Scientist: The target is a SufE family protein from Eubacterium: MDTIAEKQTELIELYNGLDDSIMQYEFLLQLAGEVPVPEAAEKSEDTKIHNCQTDSWFIMKQAEGRFYLNVDSDALLIRGVLSIFAYLLDGRTLDEILDTPIDFMEKTTVREQLSISRFSVLSELPDMIYQFCKNQKNHK

The starting minibinder is: NIIDEIRDLLKKLEKKFPGDFLVRILIKAAERRLRKVEAAIDENGDDDEFEELLETIFETLEELMNGDPDNKTVKKKLMKILKALREFRKKR

A model of the two together, with the target as the first chain:
């Protein structure tokens, strides 16, 4: 089974290898279609991504030392970008996540698909994930 | 026709890798690009270079289906197919 780092490297190379912004846009829309829709009850103010003009949700849970992530957005493009986090991290141990830099936003041309404000908001998500995992380990 | 055969091979390849959604996404991207190429043939006619492109794609997919490739090999070959389909149109 591939590590987070291996899956992230593969995804970065795949995305950048498309080398056509229209194909990259289409890739993100396809990825958005692969994500399970969370239950309506899980889309609350507590799971909402703040400072995002389009309603978007980042639903983090921990069970038995494993991280679980469900995502949604009213904008398909944002849901596509959020799905990358789920693809890489859902079901992973807290320790693996804490040991692995999540940097695909910086290493791909995904930023070219997003407004400055959207990119800024979504770029903060790795730190948010790290703090969640760290908190889950410390509050046992 | 050869385009329909390519579509059938892409569908069969997708079924061989049900747990790898990157393969699924790459196959959907290839099918989408193939439809654009097909529309270009209908509008402008085909030529020898187009036929050679489609034959190369068909042979690549047939080799994948007849072998036992790993996910990494399949993804690399699908990326090459996508690039070839894109570059063919740019030269036109």
């Amino acid at each position: 089974m591939d590590t987070i780092a291996e899956k992230q490297t593969e995804l970065i190379e795949l995305y950048n290898g498309l080398d056509d912004s229209i194909m990259q846009y289409e890739f993100l829309l396809q990825l958005a279609g692969e994500v399970p829709v969370p239950e309506a009850a899980e889309k609350s103010e507590d799971t909402k991504i703040h400072n995002c003009q389009t309603d978007s949700w980042f639903i983090m849970k921990q069970a038995e030392g494993r991280f679980y992530l469900n995502v949604d957005s009213d904008a398909l493009l944002i849901r596509g970008v959020l799905s990358i986090f789920a693809y890489l991290l859902d079901g992973r141990t807290l320790d693996e996540i804490l040991d692995t830099p999540i940097d695909f936003m910086e290493k791909t041309t995904v930023r070219e698909q997003l407004s400055i404000s959207r990119f800024s908001v979504l770029s903060e998500l790795p730190d948010m994930i790290y703090q969640f995992c760290k908190n889950q380990k410390n509050h046992k | 026709n050869i385009i329909d055969e390519i579509r059938d091979l892409l569908k069969k390849l997708e079924k061989k890798f049900p747990g790898d959604f990157l393969v699924r996404i790459l196959i959907k991207a290839a099918e989408r690009r193939l439809r654009k190429v097909e529309a270009a043939i209908d509008e402008n006619g085909d030529d020898d270079e187009f036929e050679e492109l489609l034959e190369t794609i068909f042979e690549t997919l047939e080799e994948l289906m007849n072998g036992d490739p790993d996910n990494k090999t399949v993804k690399k070959k699908l990326m090459k197919i996508l690039k070839a389909l894109r570059e063919f149109r740019k030269k036109r």

Where do they meet?

Colleague: The structures and outcomes here are all computed, with no binding measured. The site is largely helical, with the target's hydrophobic Leu14, Leu18, Met23, Phe27, Leu31 and Tyr87 alongside its acidic Glu10, Asp19, Asp20, Glu26 and Glu34. The binder presents helices 2 and 4.

Scientist: Binder Lys36 forms a salt bridge with target Glu26, and binder Arg86 with target Asp19 and Asp20. Would Lys36Tyr plus Arg86Lys likely compromise the hold?

Colleague: Unlikely; the predicted hold stays about the same. Tyr36 has no lasting contact and Lys86 only grazes Asp19, so those bridges seem dispensable here. The starting design remains the running best.

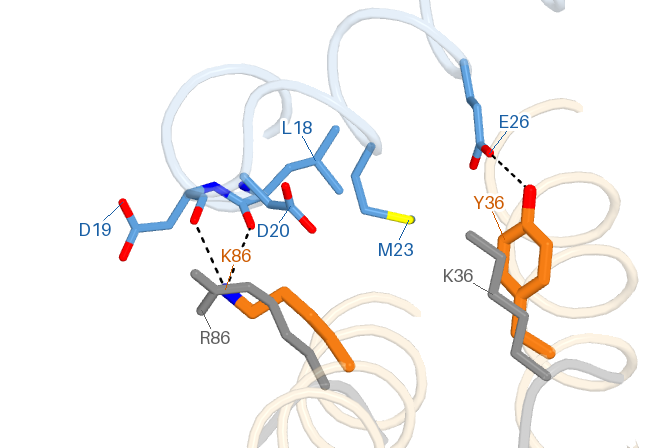
Lys36Tyr and Arg86Lys near target Asp19, Asp20 and Glu26, with old side chains gray, new ones orange and target residues blue. These views use one predicted model apiece and draw its polar contacts as dashes; the text goes by what most predictions agree on, which may be fewer bonds.

Scientist: Binder Asp42, in helix 2, has no steady target contact. Can Asp42Glu be regarded as beneficial?

Colleague: No, it is predicted to be inconsequential and is not kept. The longer acid doesn't engage the target either.

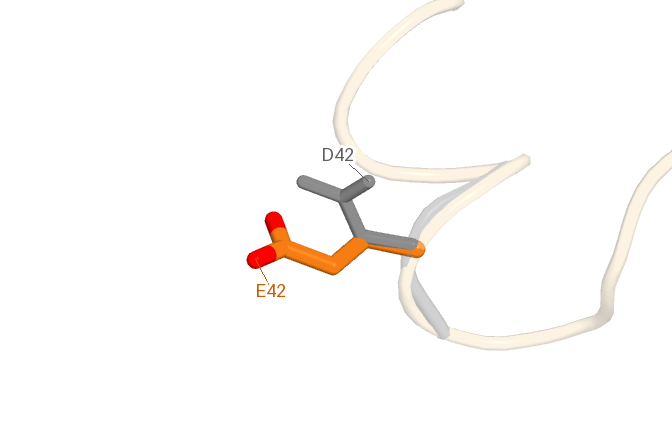
Asp42Glu, with the old binder overlaid on the new pose and no target residue nearby.

Scientist: Binder Met79, in helix 4, rests against target Leu14, Gly17 and Leu18. Does Met79Leu sacrifice binding strength?

Colleague: No, predicted strength is preserved. Leucine packs only against Gly17, but another helix-friendly hydrophobic residue apparently suffices. Met79 stays.

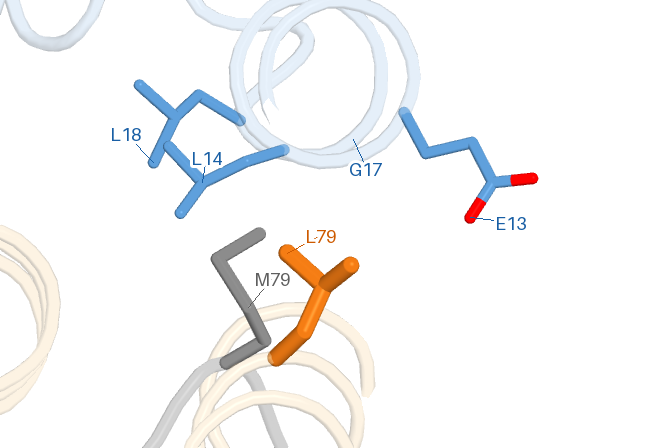
Met79Leu beside target Leu14, Gly17 and Leu18.

Scientist: Binder Lys28, in helix 2, brushes target Gln30. What is your best estimate for Lys28Gln?

Colleague: It preserves binding, by this estimate. Glutamine only skims target Gln30 and Glu34, trading one marginal contact for similar ones. Lys28 stays.

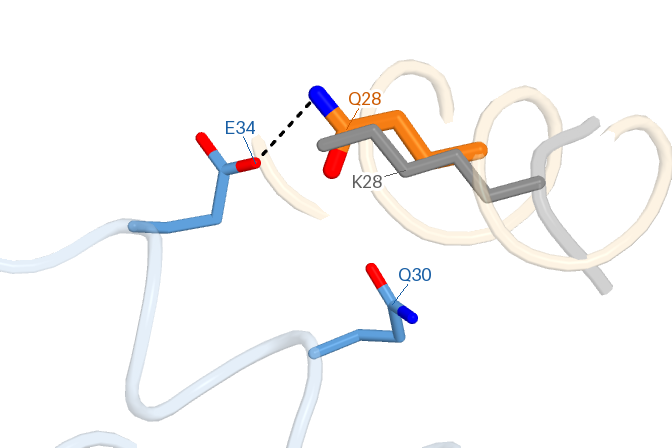
Lys28Gln beside target Gln30 and Glu34.

Scientist: Binder Leu22, in helix 2, lies against target Leu14, Phe27 and Tyr87, while binder Met79 covers target Leu14, Gly17 and Leu18. Does Leu22Gln with Met79Pro improve recognition?

Colleague: No, predicted recognition worsens sharply, and the candidate is dropped. It has no reliable placement on the target. Glutamine brings polarity to a greasy patch and proline may disrupt helix 4; either could be responsible.

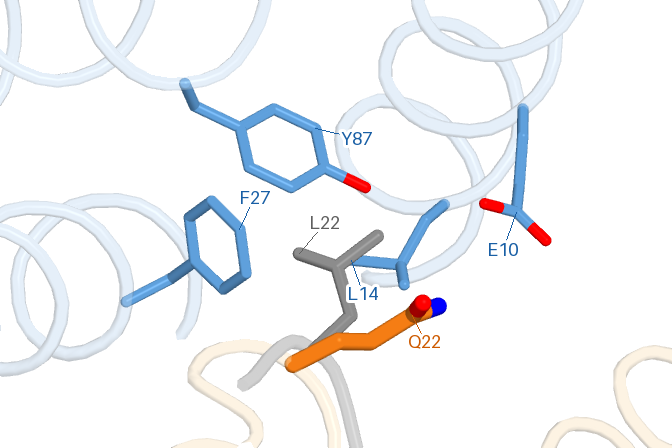
Leu22Gln overlaid on the earlier pose, near target Leu14, Phe27 and Tyr87.

Scientist: Binder Leu26, in helix 2, contacts target Leu14. Is binding preserved, improved or reduced following Leu26Asp?

Colleague: Greatly reduced in the prediction, so Leu26 stays. The pose becomes uncertain, probably because burying a charge against a hydrophobic surface is costly.

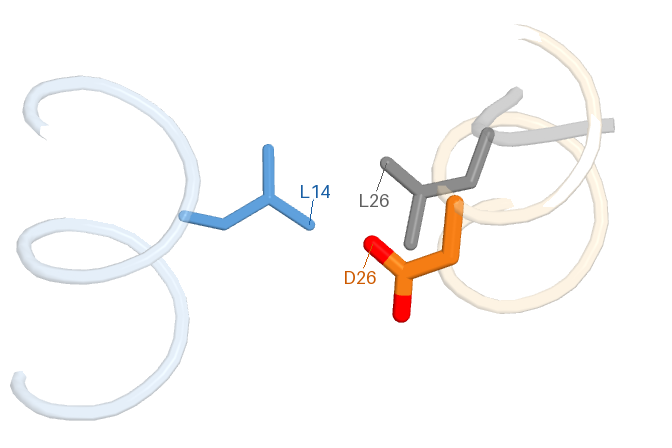
Leu26Asp beside target Leu14.

Scientist: In helix 2, binder Arg24 pairs with target Glu34, and binder Arg32 with target Glu26. Would Arg24Lys plus Arg32Thr likely compromise the hold?

Colleague: Unlikely; the predicted hold tightens greatly, making this the running best. Lys24 keeps the salt bridge and also packs against Glu34, while Thr32 gives up its bridge and hydrogen-bonds to target Gln30. Binder Arg86 gains target Ile22, and binder Leu22 loses target Phe27. Smaller side chains may let the helix settle better, but neither substitution can be credited alone.

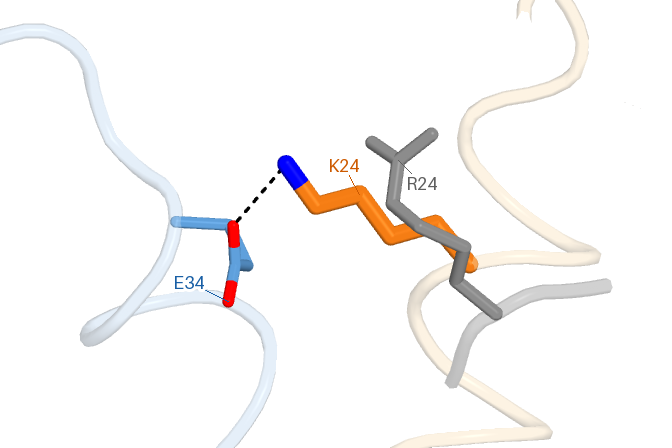
Arg24Lys beside target Glu34.

Scientist: Binder Thr56, in helix 3, makes no lasting target contact. Is Thr56Asn beneficial?

Colleague: No, the computed effect is negligible, and Thr56 stays. Asparagine is likewise clear of the interface.

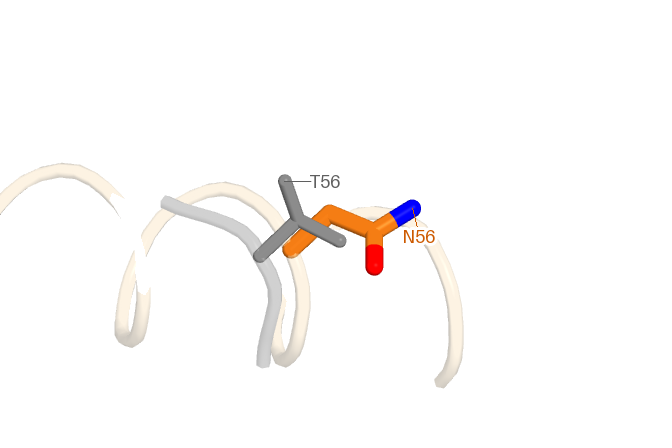
Thr56Asn, with no target residue close enough to draw.

Scientist: Binder Ala29, in helix 2, just reaches target Gln30. Does Ala29Val sacrifice strength?

Colleague: No, predicted strength improves, and Val29 joins Lys24 and Thr32 in the running best. Valine nestles against target Glu26, Phe27 and Gln30, probably filling space that alanine leaves empty. Binder Arg86 gains hydrogen bonds to the backbone of target Leu18 and Asp19, while some other contacts go, including binder Lys36's salt bridge.

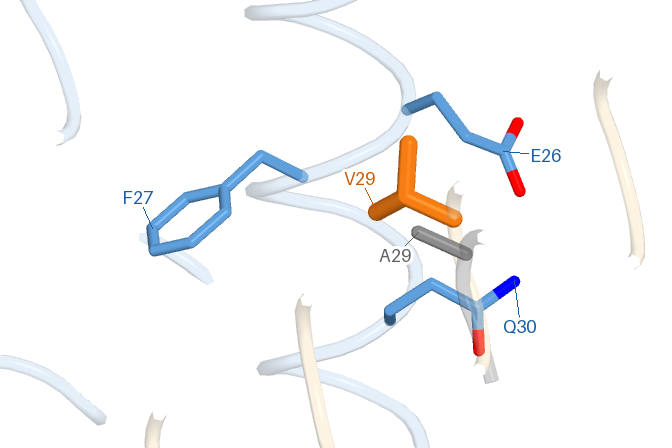
Ala29Val among target Glu26, Phe27 and Gln30.

Scientist: Binder Asp68 sits in a loop, without steady target contact. Would you estimate that Asp68Tyr strengthens, weakens or preserves binding?

Colleague: It weakens it greatly, by this estimate, and is set aside. No dependable pose emerges, which the contacts don't explain. Aspartate might help shape the binder's own loop.

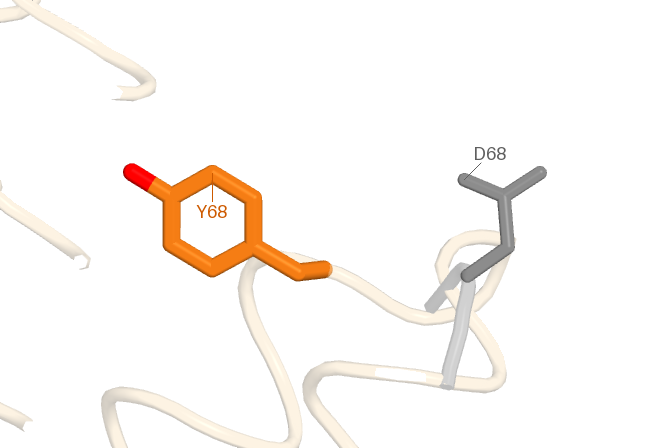
Asp68Tyr overlaid on the earlier pose, with no target residue nearby.

Scientist: Binder Ile25, in helix 2, presses on target Phe27, Gln30 and Leu31; binder Glu59, in helix 3, has no steady partner on the target. Does Ile25Val with Glu59Lys improve recognition?

Colleague: No, predicted recognition worsens, and neither is kept. Val25 touches the same residues, Lys59 stays unengaged, and binder Arg86 loses its backbone bond to target Asp19. Valine may fill the space less snugly, though the charge reversal could also matter.

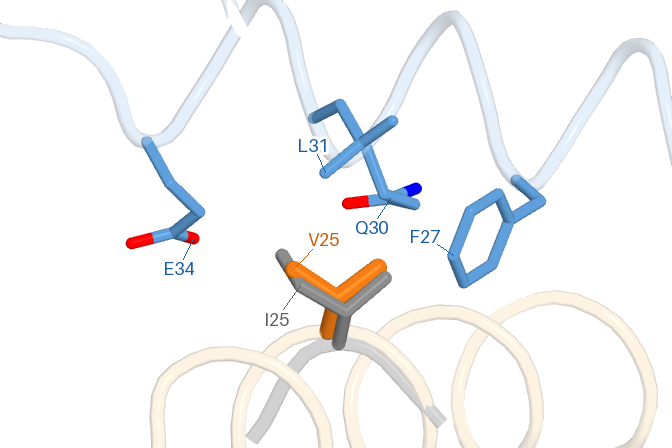
Ile25Val near target Phe27, Gln30, Leu31 and Glu34.

Scientist: Binder Leu26 now touches target Leu14 and Phe27, while binder Lys90, in helix 4, has no lasting contact. How does binding fare after Leu26Val and Lys90Ala?

Colleague: Predicted binding is much reduced, so both are dropped. Val26 keeps Leu14 but loses Phe27, Ala90 stays unengaged, and binder Arg86 loses its backbone bond to target Leu18. Valine may be too short, although its effect isn't isolated.

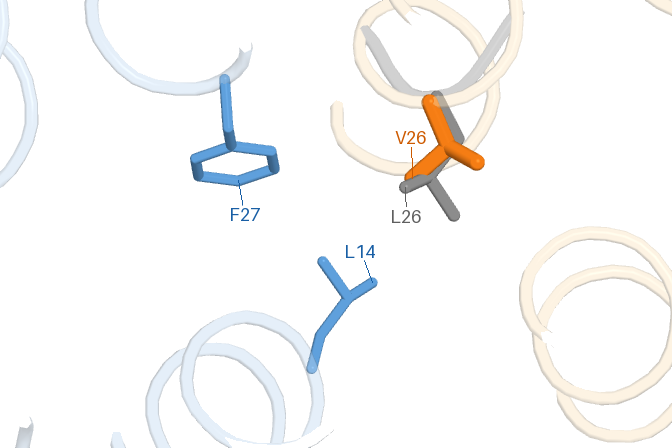
Leu26Val beside target Leu14 and Phe27.

Scientist: Neither binder Glu63, in helix 3, nor binder Asp68 steadily contacts the target. Would Glu63Lys plus Asp68Tyr compromise the hold?

Colleague: Yes, severely, according to the prediction, and the running best stands. The placement is again unreliable. Asp68Tyr does that by itself, so this says little about Glu63Lys.

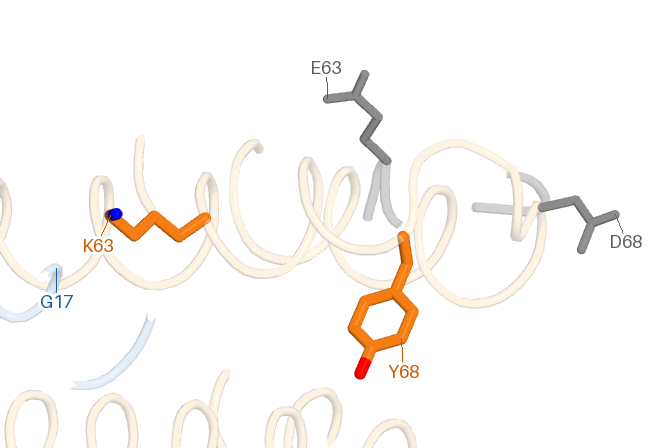
Glu63Lys and Asp68Tyr overlaid on the earlier pose, with target Gly17 drawn.

Scientist: What about Leu26Val with Glu63Lys, changing the binder leucine against target Leu14 and Phe27 and that unengaged glutamate? Is the pair beneficial?

Colleague: No, it is predicted to be detrimental and is not adopted. Val26 again misses Phe27, and Lys63 finds no steady partner, although binder Ile25 picks up target Glu34. The repeated loss suggests leucine's reach matters.

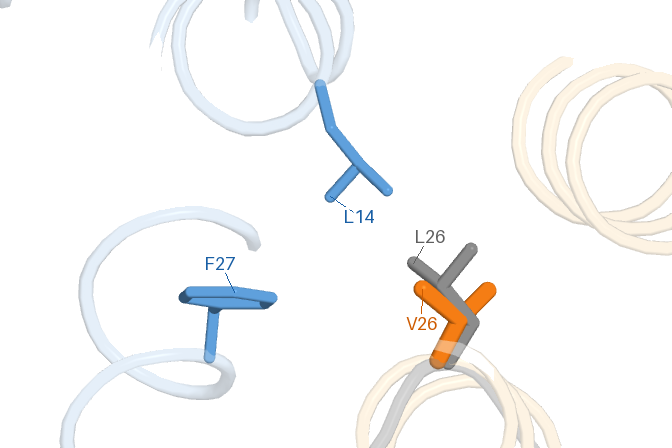
Leu26Val in this candidate, with target Leu14 and Phe27.

Scientist: Binder Ile25 meets target Phe27, Gln30 and Leu31, and binder Lys28 now packs against Gln30 and pairs with target Glu34. Does Ile25Val plus Lys28Gln sacrifice strength?

Colleague: Yes, predicted strength falls, so both are left out. Val25 loses Gln30, and Gln28 keeps Gln30 but cannot form the salt bridge. Lys28Gln is neutral in the starting design, but there it has no bridge to lose, so either substitution may contribute here.

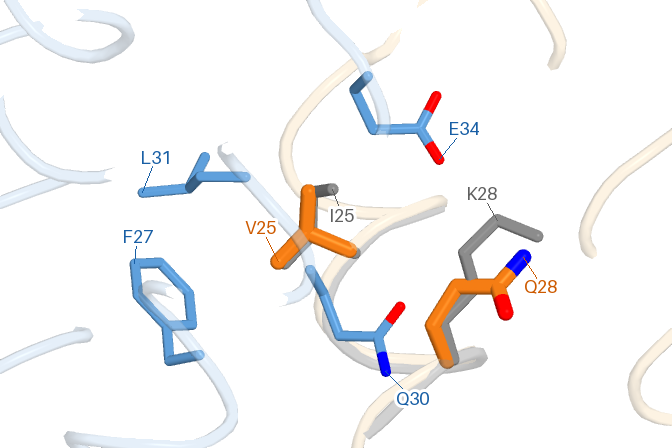
Ile25Val and Lys28Gln near target Phe27, Gln30, Leu31 and Glu34.

Scientist: What is your estimate for Leu26Val with Asp68Tyr, altering the binder's contact with target Leu14 and Phe27 together with its unengaged loop residue?

Colleague: Binding is expected to weaken greatly, and the running best is unchanged. There is no trustworthy pose, as with every candidate carrying Tyr68, so valine's share is unclear.

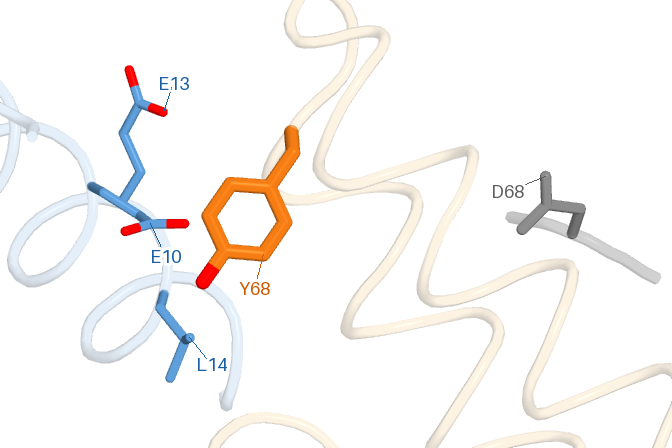
Asp68Tyr overlaid on the earlier pose, with target Glu10, Glu13 and Leu14.

Scientist: Which design is best overall?

Colleague: The one carrying Arg24Lys, Ala29Val and Arg32Thr, predicted to bind far better than the start, with a confidently modelled interface: NIIDEIRDLLKKLEKKFPGDFLVKILIKVAETRLRKVEAAIDENGDDDEFEELLETIFETLEELMNGDPDNKTVKKKLMKILKALREFRKKR

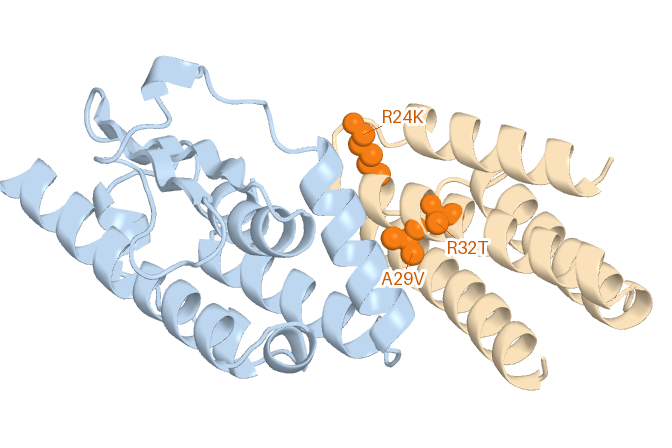
The final complex, with the target pale blue, the binder pale orange and the changed side chains as orange spheres.

Scientist: What does this target want from a binder?

Colleague: The predictions favor a hydrophobic face on helix 2, with binder Phe21, Leu22, Ile25, Leu26 and Val29 covering target Leu14, Phe27, Leu31 and Tyr87. On helix 4, binder Met79 and Leu82 extend that cover to target Leu18 and Met23, and leucine at 79 is tolerated in the starting design.

Around that core, the favored design sets binder Lys24 and Lys28 against target Glu34, binder Lys75 against target Glu10, and binder Arg86 against target Asp19 and the adjoining backbone. Its small, polar Thr32 hydrogen-bonds to target Glu26 and Gln30. Close fit seems to matter more than keeping every salt bridge.

The predictions argue against aspartate at binder position 26 and tyrosine at 68. With less certainty, since these occur only in pairs, they also disfavor valine at 25 or 26, and glutamine at 22 with proline at 79.